A glutamate stands out at this site on PdeM, a ligase-associated DNA damage response endonuclease from Mesonia. Its charged side chain sits on a strand, close to a run of greasy leucines and isoleucines. Our binder is a nanobody, whose variable loops are called CDR1, CDR2 and CDR3.

Target sequence: MITIKDQHFTPDASGVLFWENNKILLVADVHFGKIAHFRKYGSAVPSSAITVNFKKLDEAIKKYNPRKLIFLGDLFHSDYNQEFKLFEHWVKHQNCSILLIKGNHDIVHPSFFKKANLEVLPHLIIGDFYLTHKPEHKPNLFTLCGHLHPGYALSGLGRQKLRLPCFYQTENQMILPAFGTFTGLYLVKSMPNESVYVCTQNEVIKVQ

Starting nanobody: EVQLVESGGGLVQAGGSLRLSCVASGITIIDNAMAWYRQPPGNERDWVATITQRMTWYADSVKGRFTVSRDNAKNTLYLQMNSLEPEDTATYYCWDNDYEIWGQGTLVTVSS

The predicted pose of the binder on its target:
Amino acid sequence: MITIKDQHFTPDASGVLFWENNKILLVADVHFGKIAHFRKYGSAVPSSAITVNFKKLDEAIKKYNPRKLIFLGDLFHSDYNQEFKLFEHWVKHQNCSILLIKGNHDIVHPSFFKKANLEVLPHLIIGDFYLTHKPEHKPNLFTLCGHLHPGYALSGLGRQKLRLPCFYQTENQMILPAFGTFTGLYLVKSMPNESVYVCTQNEVIKVQ
Amino acid sequence: EVQLVESGGGLVQAGGSLRLSCVASGITIIDNAMAWYRQPPGNERDWVATITQRMTWYADSVKGRFTVSRDNAKNTLYLQMNSLEPEDTATYYCWDNDYEIWGQGTLVTVSS
């Protein structure tokens, strides 16, 4: 559990962040449609991968039972596709309220978000927290964001390093790992006073 | 000119109620996230409540006593304050999340 400005957050191995006080599940950079795009252009990605992000979301929602789910941008990979239709169906079966903070790749026409009954905002301030897609400083607020796809290289067996998604906390922001399967990582260069929480298969490990 | 103007503040006895209004001009607030903040005398500005099209959030200190709402036809944000306590004494500010602008404030004084 992480405490920031008297609020309590639980990072999860799946890459979601649960805001305990307000019962908000925060999820960054899902990129629905990215797997279908790679398969269309010949990549060796199994068809079962198309539903993996929905299954991960369902597991996280079951685990934390949030009142609200907020996507911190880049929910979709650029263009409308079959995963968007799956998303529309998935949203209608959720008991929590769902909000999208718009990101770089969320350029799908607003009518599609309206069809999915999805509220969309450019950013949102709740209490002392600034919810946005990209890392950004706001005076007197703590930023919750994504975009960077932070990762960390752990020393593994022998001299090999394992590159894993992480939560990256600075003085004034928390950058969530990308939730979406099949995403690249930006290896963080943390300062001594910063915190890094690495997502392993089963747990979150604070390494700094 | 883009403005948010709060009204409805005043002196009220503990246990009483007030309804604050925030009228927007020069902008439309229909789809915007909006918020109420308050600044007690000699203290920092504290968050009170946030409203979006479909969602609301409240500071723990006001849950169950305060209700944020809006009237889109009047371009007005409201804060209904019930069961007021002396600790609710503050200048109350309206905030538009999307345009990032503040109102000028309205003073609420709760006497014991």
């Amino acid at each position: 559990m992480i405490t920031i400005k008297d609020q309590h957050f639980t990072p999860d191995a799946s890459g979601v962040l649960f805001w305990e006080n307000n019962k908000i599940l925060l999820v960054a950079d899902v990129h629905f449609g990215k797997i279908a795009h790679f398969r269309k252009y010949g990549s060796a990605v199994p068809s079962s991968a198309i539903t993996v992000n929905f299954k991960k979301l369902d597991e996280a929602i079951k685990k934390y039972n949030p009142r609200k789910l907020i996507f911190l941008g880049d929910l979709f990979h650029s263009d409308y596709n079959q995963e968007f239709k799956l998303f529309e169906h998935w949203v209608k079966h959720q008991n929590c309220s769902i909000l999208l903070i718009k990101g770089n790749h969320d350029i799908v026409h607003p009518s599609f978000f309206k069809k999915a009954n999805l509220e969309v905002l450019p950013h949102l301030i709740i209490g002392d927290f600034y919810l946005t897609h990209k890392p950004e400083h706001k005076p007197n607020l703590f930023t919750l964001c994504g975009h960077l796809h932070p990762g960390y290289a752990l020393s593994g067996l022998g001299r090999q390093k394992l590159r894993l998604p992480c939560f990256y906390q600075t003085e004034n922001q928390m950058i969530l790992p990308a939730f979406g399967t099949f995403t690249g990582l930006y290896l963080v260069k943390s300062m001594p006073n910063e915190s890094v929480y690495v997502c392993t298969q089963n747990e979150v490990i604070k390494v700094q | 000119e883009v403005q948010l103007v709060e009204s409805g503040g005043g002196l009220v006895q503990a246990g009483g109620s007030l309804r604050l209004s925030c009228v927007a001009s020069g902008i439309t607030i229909i789809d915007n996230a909006m918020a109420w903040y308050r600044q007690p005398p000699g203290n920092e500005r504290d968050w009170v409540a946030t409203i979006t099209q479909r969602m609301t959030w409240y500071a723990d200190s006001v849950k169950g006593r305060f209700t944020v709402s809006r009237d889109n036809a009047k371009n007005t944000l409201y804060l209904q304050m019930n069961s007021l306590e002396p600790e609710d004494t503050a200048t109350y500010y309206c905030w538009d999340n999307d345009y990032e602008i503040w109102g000028q404030g309205t003073l609420v004084t709760v006497s014991s």

All structures and binding effects here come from computation, so they may be mistaken. Numbering runs sequentially along each chain, without an antibody scheme. Each step changes the incumbent, the best nanobody so far, and is compared with it.

## Step 1: N97W and D98S

Both changes lie in CDR3. Asn97 hydrogen-bonds to the backbone of target His123 and Ile125 and rests against Leu124, while Asp98 only grazes target residues 121 to 123.

The predicted effect is strongly negative, and no reliable pose emerges. Tryptophan probably cannot replace the amide's hydrogen bonds, although either change could be responsible.

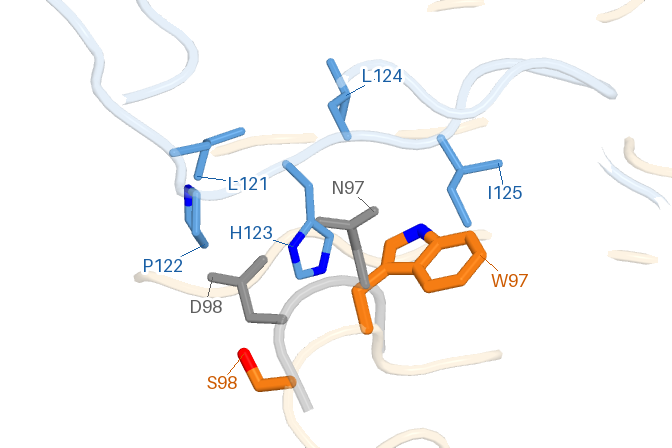
N97W and D98S beside target Leu121 to Ile125, with old side chains gray, new ones orange and target residues blue. Here and below, any dashes link polar atoms that lie close in one sampled model; only those that persist from model to model count as bonds in the text.

## Step 2: D31Y and N97Y

Tyrosines replace Asp31 in CDR1, which brushes target Leu121, and Asn97, with its bonds to the target backbone.

This variant scores far below the incumbent and cannot be placed with confidence. The ring at 97 is a suspect, but again it does not arrive alone.

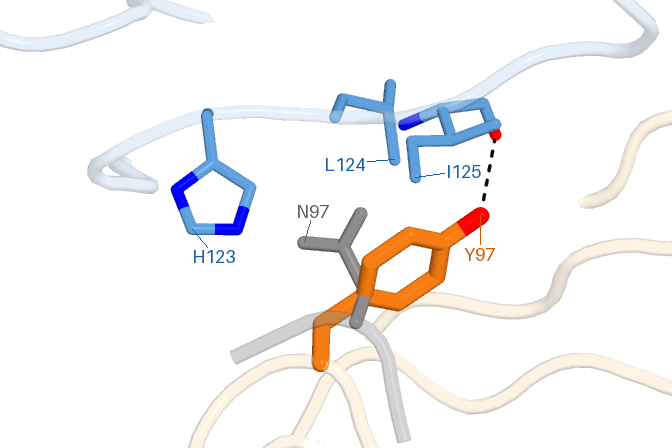
N97Y near target His123, Leu124 and Ile125.

## Step 3: T50R

Thr50 in CDR2 hydrogen-bonds to the backbone of target Ile125.

Arginine here is predicted to impair binding severely, leaving no dependable pose. A long, charged side chain probably has too little room where the chains approach so closely.

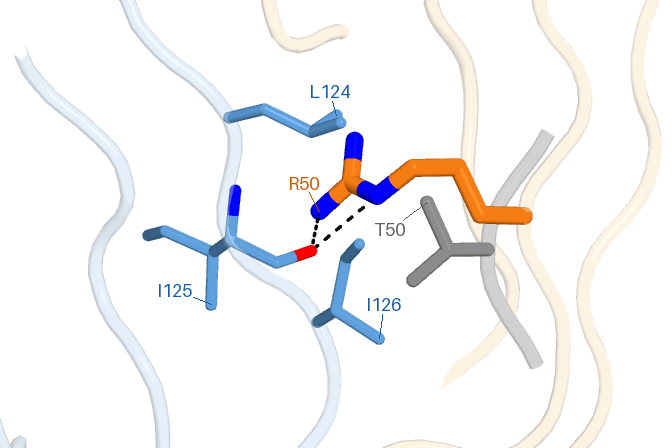
T50R near target Leu124, Ile125 and Ile126.

## Step 4: N97F

Now Asn97, the partner of target His123 and Ile125, changes alone.

The variant is predicted to bind much worse. Phe97 lies against target Leu124 and Ile125 but forms no hydrogen bonds, and the salt bridge from binder Glu100 to target Lys138 disappears. Covering polar backbone groups without pairing them is a likely cost.

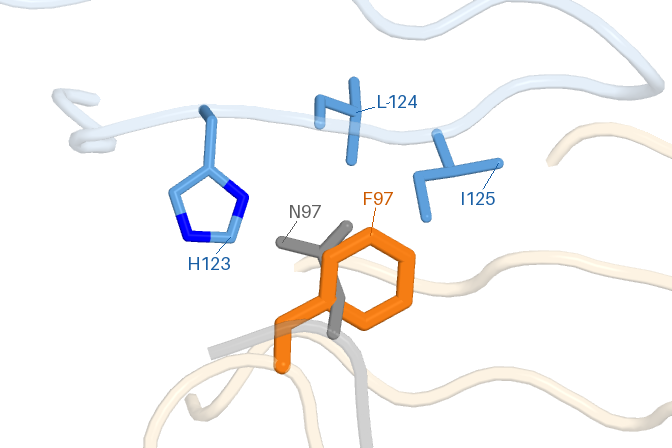
N97F beside target His123, Leu124 and Ile125.

## Step 5: N97L

Leucine is close in size to Asn97, but lacks the amide that bonds to the target backbone.

It scores far below the incumbent. Leu97 touches target His123, Leu124 and Ile125 without hydrogen bonding. This suggests that polarity matters here, beyond any problem of bulk.

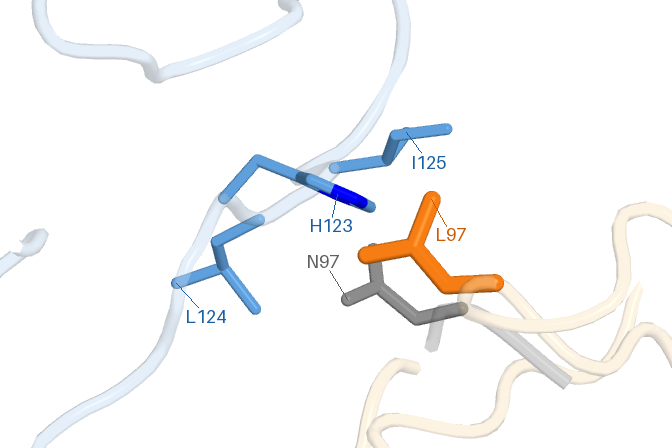
N97L beside target His123, Leu124 and Ile125.

## Step 6: W57F

Trp57 in CDR2 contacts target Asn22 and lies on a largely nonpolar patch formed by Ile24, Leu124, Ile126 and Lys68.

The predicted effect is positive, and W57F enters the incumbent. Phe57 keeps the patch but releases Asn22, and the binder's framework residues Asp60 and Lys63 gain hydrogen bonds to target Asn21. Binder Thr50 loses its bond to target Ile125, and the backbone of Asn97 loses its bond to His123. The smaller ring may let the nanobody settle a little differently.

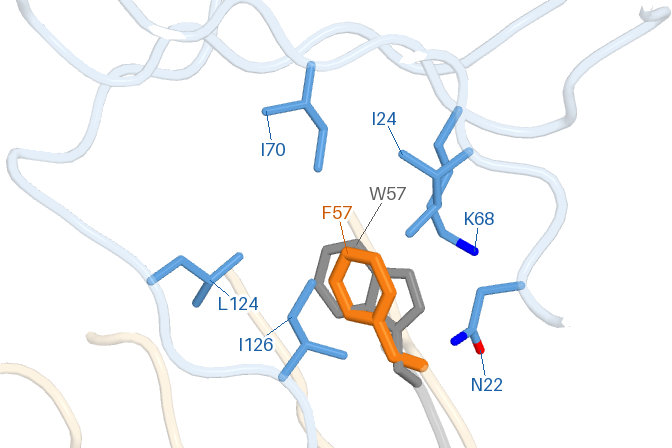
W57F among target Asn22, Ile24, Lys68, Ile70, Leu124 and Ile126.

## Step 7: T52E

Thr52 in CDR2 hydrogen-bonds to the site's glutamate, target Glu119, and touches Leu124.

The change is predicted to impair binding greatly. Glu52 forms a salt bridge with target Lys68 instead, while binder Gln53 and Arg54 lose hydrogen bonds to target Glu119 and Asn117, respectively. Repulsion between the glutamates may displace the loop. A new salt bridge need not be a net gain.

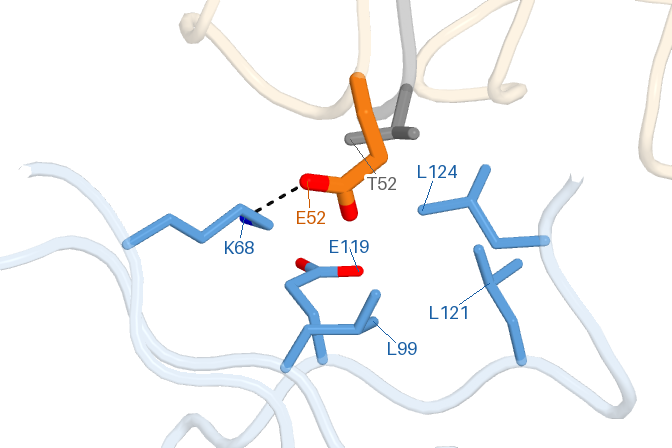
T52E near target Lys68, Glu119 and Leu124.

## Step 8: T52L and M55Y

Leucine removes the Thr52 hydroxyl that bonds to target Glu119. Tyrosine replaces Met55, also in CDR2, which nestles against target Lys68, Ser97, Ile98 and Leu99.

The pair is predicted to bind far worse, with no convincing pose. The lost hydroxyl, the added bulk or both could explain this.

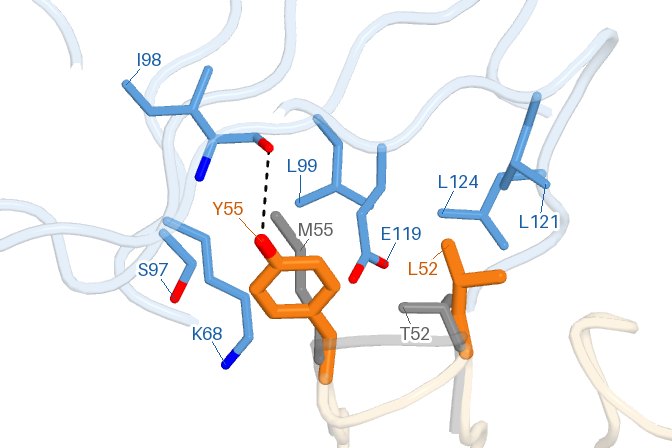
T52L and M55Y near target Lys68, Ser97 to Leu99, Glu119 and Leu124.

## Step 9: F57Y

This change adds a hydroxyl to Phe57, which covers target Ile24, Lys68, Leu124 and Ile126.

The predicted effect is sharply negative. Tyr57 loses target Leu124, and binder Asp60 loses its bond to target Asn21, though binder Ala33 and Asn97 regain contacts. The hydroxyl may be awkward to accommodate in this particular design.

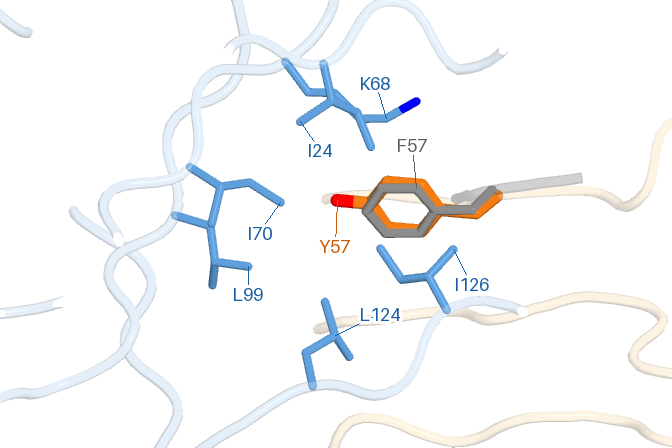
F57Y among target Ile24, Lys68, Leu124 and Ile126.

## Step 10: M55F

Phenylalanine replaces the flexible Met55, which rests on target Lys68 and Ser97 to Leu99.

The variant scores far below the incumbent. Phe55 touches the same residues, so the contacts do not explain the drop. Perhaps a rigid ring fits this surface less comfortably.

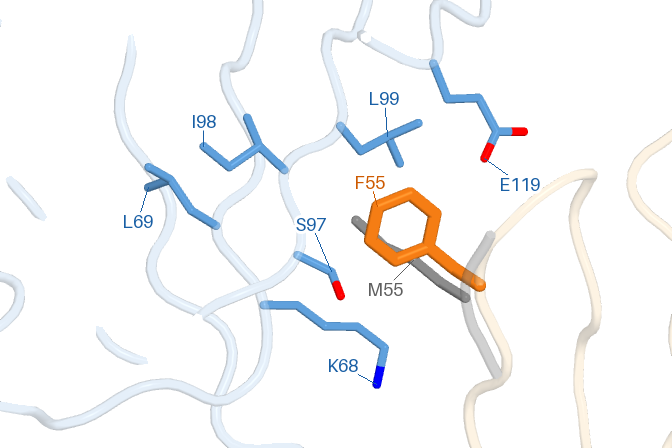
M55F beside target Lys68, Ser97, Ile98 and Leu99.

## Step 11: N32D and A33P

In CDR1, Asn32 has no lasting contact with the target, and Ala33 only skims target Leu121 and Leu124.

Together the changes are predicted to improve binding, and both are carried forward. Pro33 sits firmly against the leucines, while Asp32 still makes no stable contact. Proline may add nonpolar surface and stiffen the loop, but its share cannot be separated from that of Asp32.

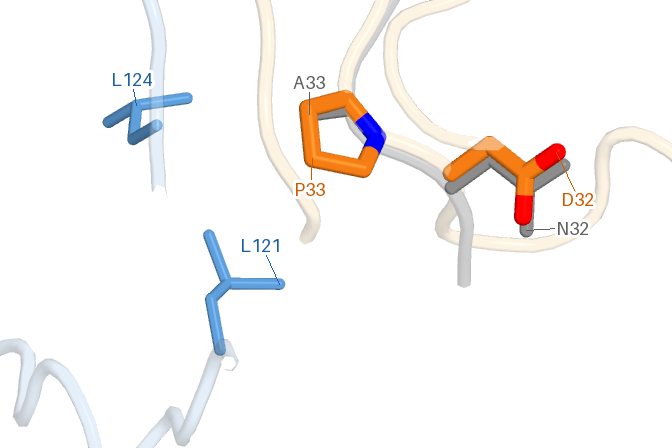
N32D and A33P with target Leu121 and Leu124.

## Step 12: N97Q

In the present incumbent, Asn97 makes only faint contact with target His123 and Ile125. Glutamine lengthens it by a methylene group.

This variant is predicted to bind better and becomes the incumbent. Gln97 hydrogen-bonds to the backbone of both residues, and also bonds to and rests on the His123 side chain. The extra reach seems to restore the polar pairing that leucine and phenylalanine could not offer.

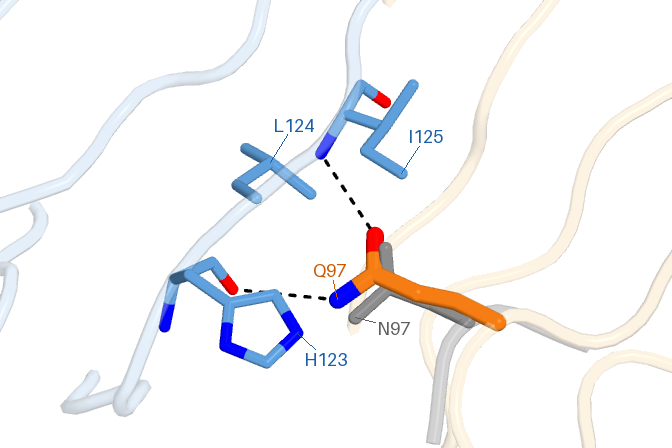
N97Q beside target His123, Leu124 and Ile125.

## Step 13: Y58S

Tyr58 in CDR2 hydrogen-bonds to target Asn22 through its own backbone.

Serine scores about level with the incumbent and is not adopted. The bond persists, as we might expect when it does not involve the binder's side chain.

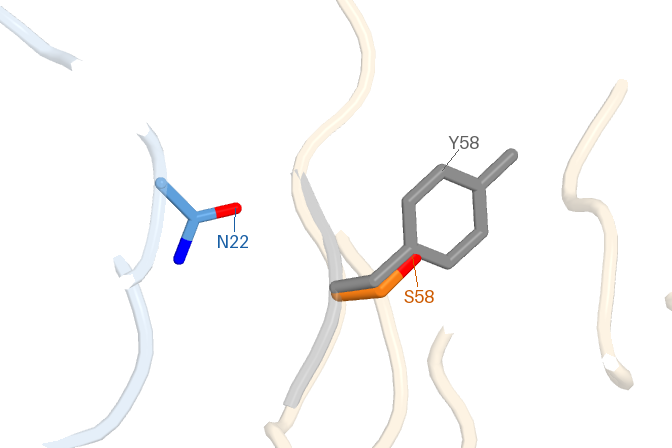
Y58S beside target Asn22.

## Step 14: T52S and F57Y

Thr52 bonds to target Glu119 and touches Leu124. Phe57 covers its patch, which now includes target Ile70.

The predicted effect is roughly neutral, so the incumbent stays. Ser52 preserves threonine's contacts, and Tyr57 holds the patch except for Ile70. Binder Arg54 leaves target Asn117, while Gln53 and Met55 gain bonds to target Val120 and Glu119, respectively.

Compare step 9, where tyrosine was costly. The smaller Ser52 may make room, but the changes kept in steps 11 and 12 could also account for the difference.

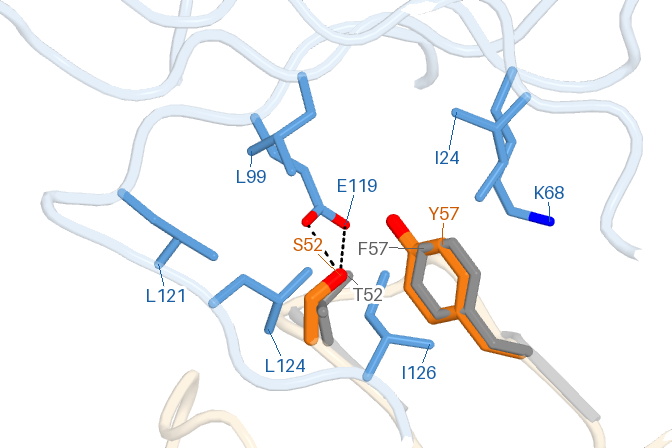
T52S and F57Y near target Ile24, Lys68, Glu119, Leu124 and Ile126.

## Step 15: F57R

Arginine replaces the ring lying on target Ile24, Lys68, Ile70, Leu124 and Ile126.

Predicted binding is far worse, and the pose becomes uncertain. A positive charge probably suits neither the greasy side chains nor the neighboring lysine.

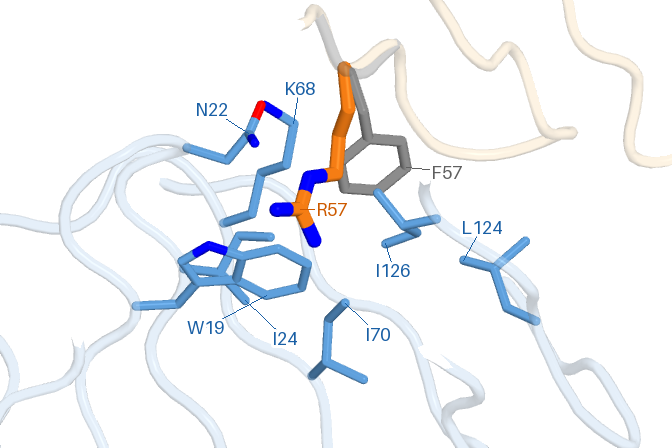
F57R, overlaid on the incumbent's pose, near target Ile24, Lys68, Ile70, Leu124 and Ile126.

## Step 16: R54Y

Arg54 in CDR2 touches and hydrogen-bonds to target Asn117. It also lies against Glu119, bonding to it through the binder's backbone.

Tyrosine leaves predicted binding essentially unchanged and is not kept. Tyr54 retains the Glu119 interactions but drops those with Asn117, which therefore appear dispensable.

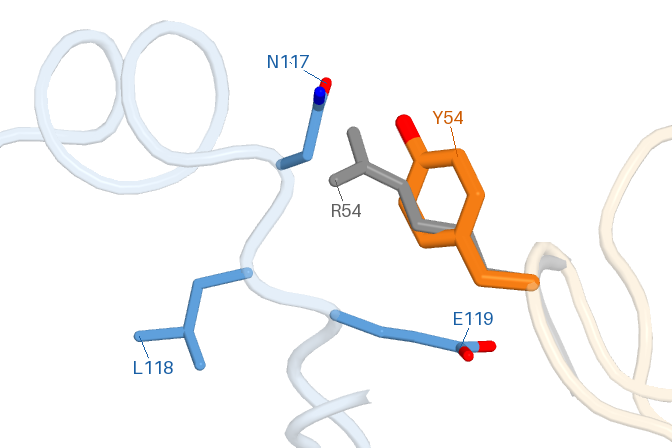
R54Y beside target Asn117, Leu118 and Glu119.

## Step 17: R54L

A nonpolar leucine now replaces Arg54, the partner of target Asn117 and Glu119.

It scores about the same, and arginine remains. Leu54 also keeps only the Glu119 interactions, suggesting that the backbone matters more here than the side chain.

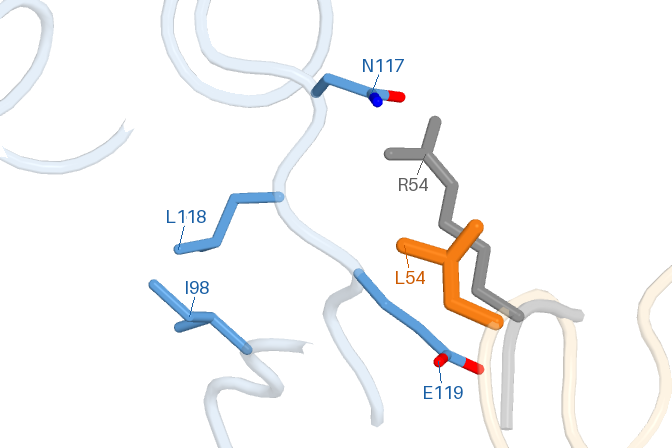
R54L near target Ile98, Asn117, Leu118 and Glu119.

## Step 18: F57S and Y58F

Serine replaces Phe57 on the nonpolar patch, and phenylalanine replaces Tyr58, whose backbone bonds to target Asn22.

The pair scores below the incumbent and is dropped. Ser57 scarcely reaches the patch, Phe58 loses the Asn22 bond, and binder Met55 slides from target Ser97 and Ile98 toward Ile70. Since position 58 tolerated serine, losing the ring at 57 is the likelier cause, though it is not tested alone.

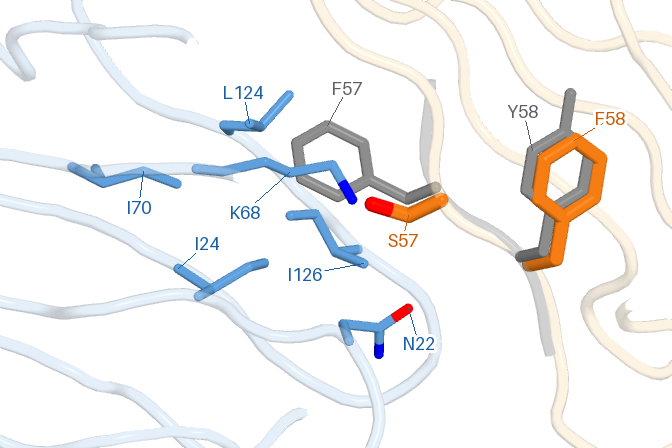
F57S and Y58F near target Asn22, Ile24, Lys68, Ile70, Leu124 and Ile126.

## The final design

The best design overall comes from step 12 and carries N32D, A33P, W57F and N97Q. It is predicted to bind far better than the starting nanobody, with a confidently modelled interface.

Final nanobody: EVQLVESGGGLVQAGGSLRLSCVASGITIIDDPMAWYRQPPGNERDWVATITQRMTFYADSVKGRFTVSRDNAKNTLYLQMNSLEPEDTATYYCWDQDYEIWGQGTLVTVSS

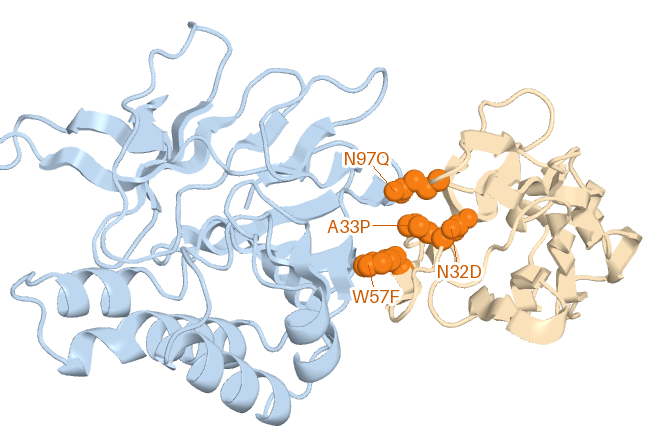
The whole final complex, with the target pale blue, the binder pale orange and side chains that differ from the start as orange spheres.

## What this target wants

The predictions favor a compact aromatic ring at binder position 57, preferably phenylalanine, over target Ile24, Lys68, Ile70, Leu124 and Ile126. At 97 they favor an amide long enough to pair with the backbone of target His123 and Ile125. They also favor a small hydroxyl side chain at 52 facing target Glu119, flexible methionine at 55, and Pro33, introduced with Asp32, against target Leu121 and Leu124.

Binder positions 54 and 58 seem more forgiving, provided their backbone hydrogen bonds survive. The predictions argue against arginine at 50 or 57, glutamate at 52, and rings at 55. At 97 they disfavor aromatic or greasy side chains, which touch the target's strand without pairing with it.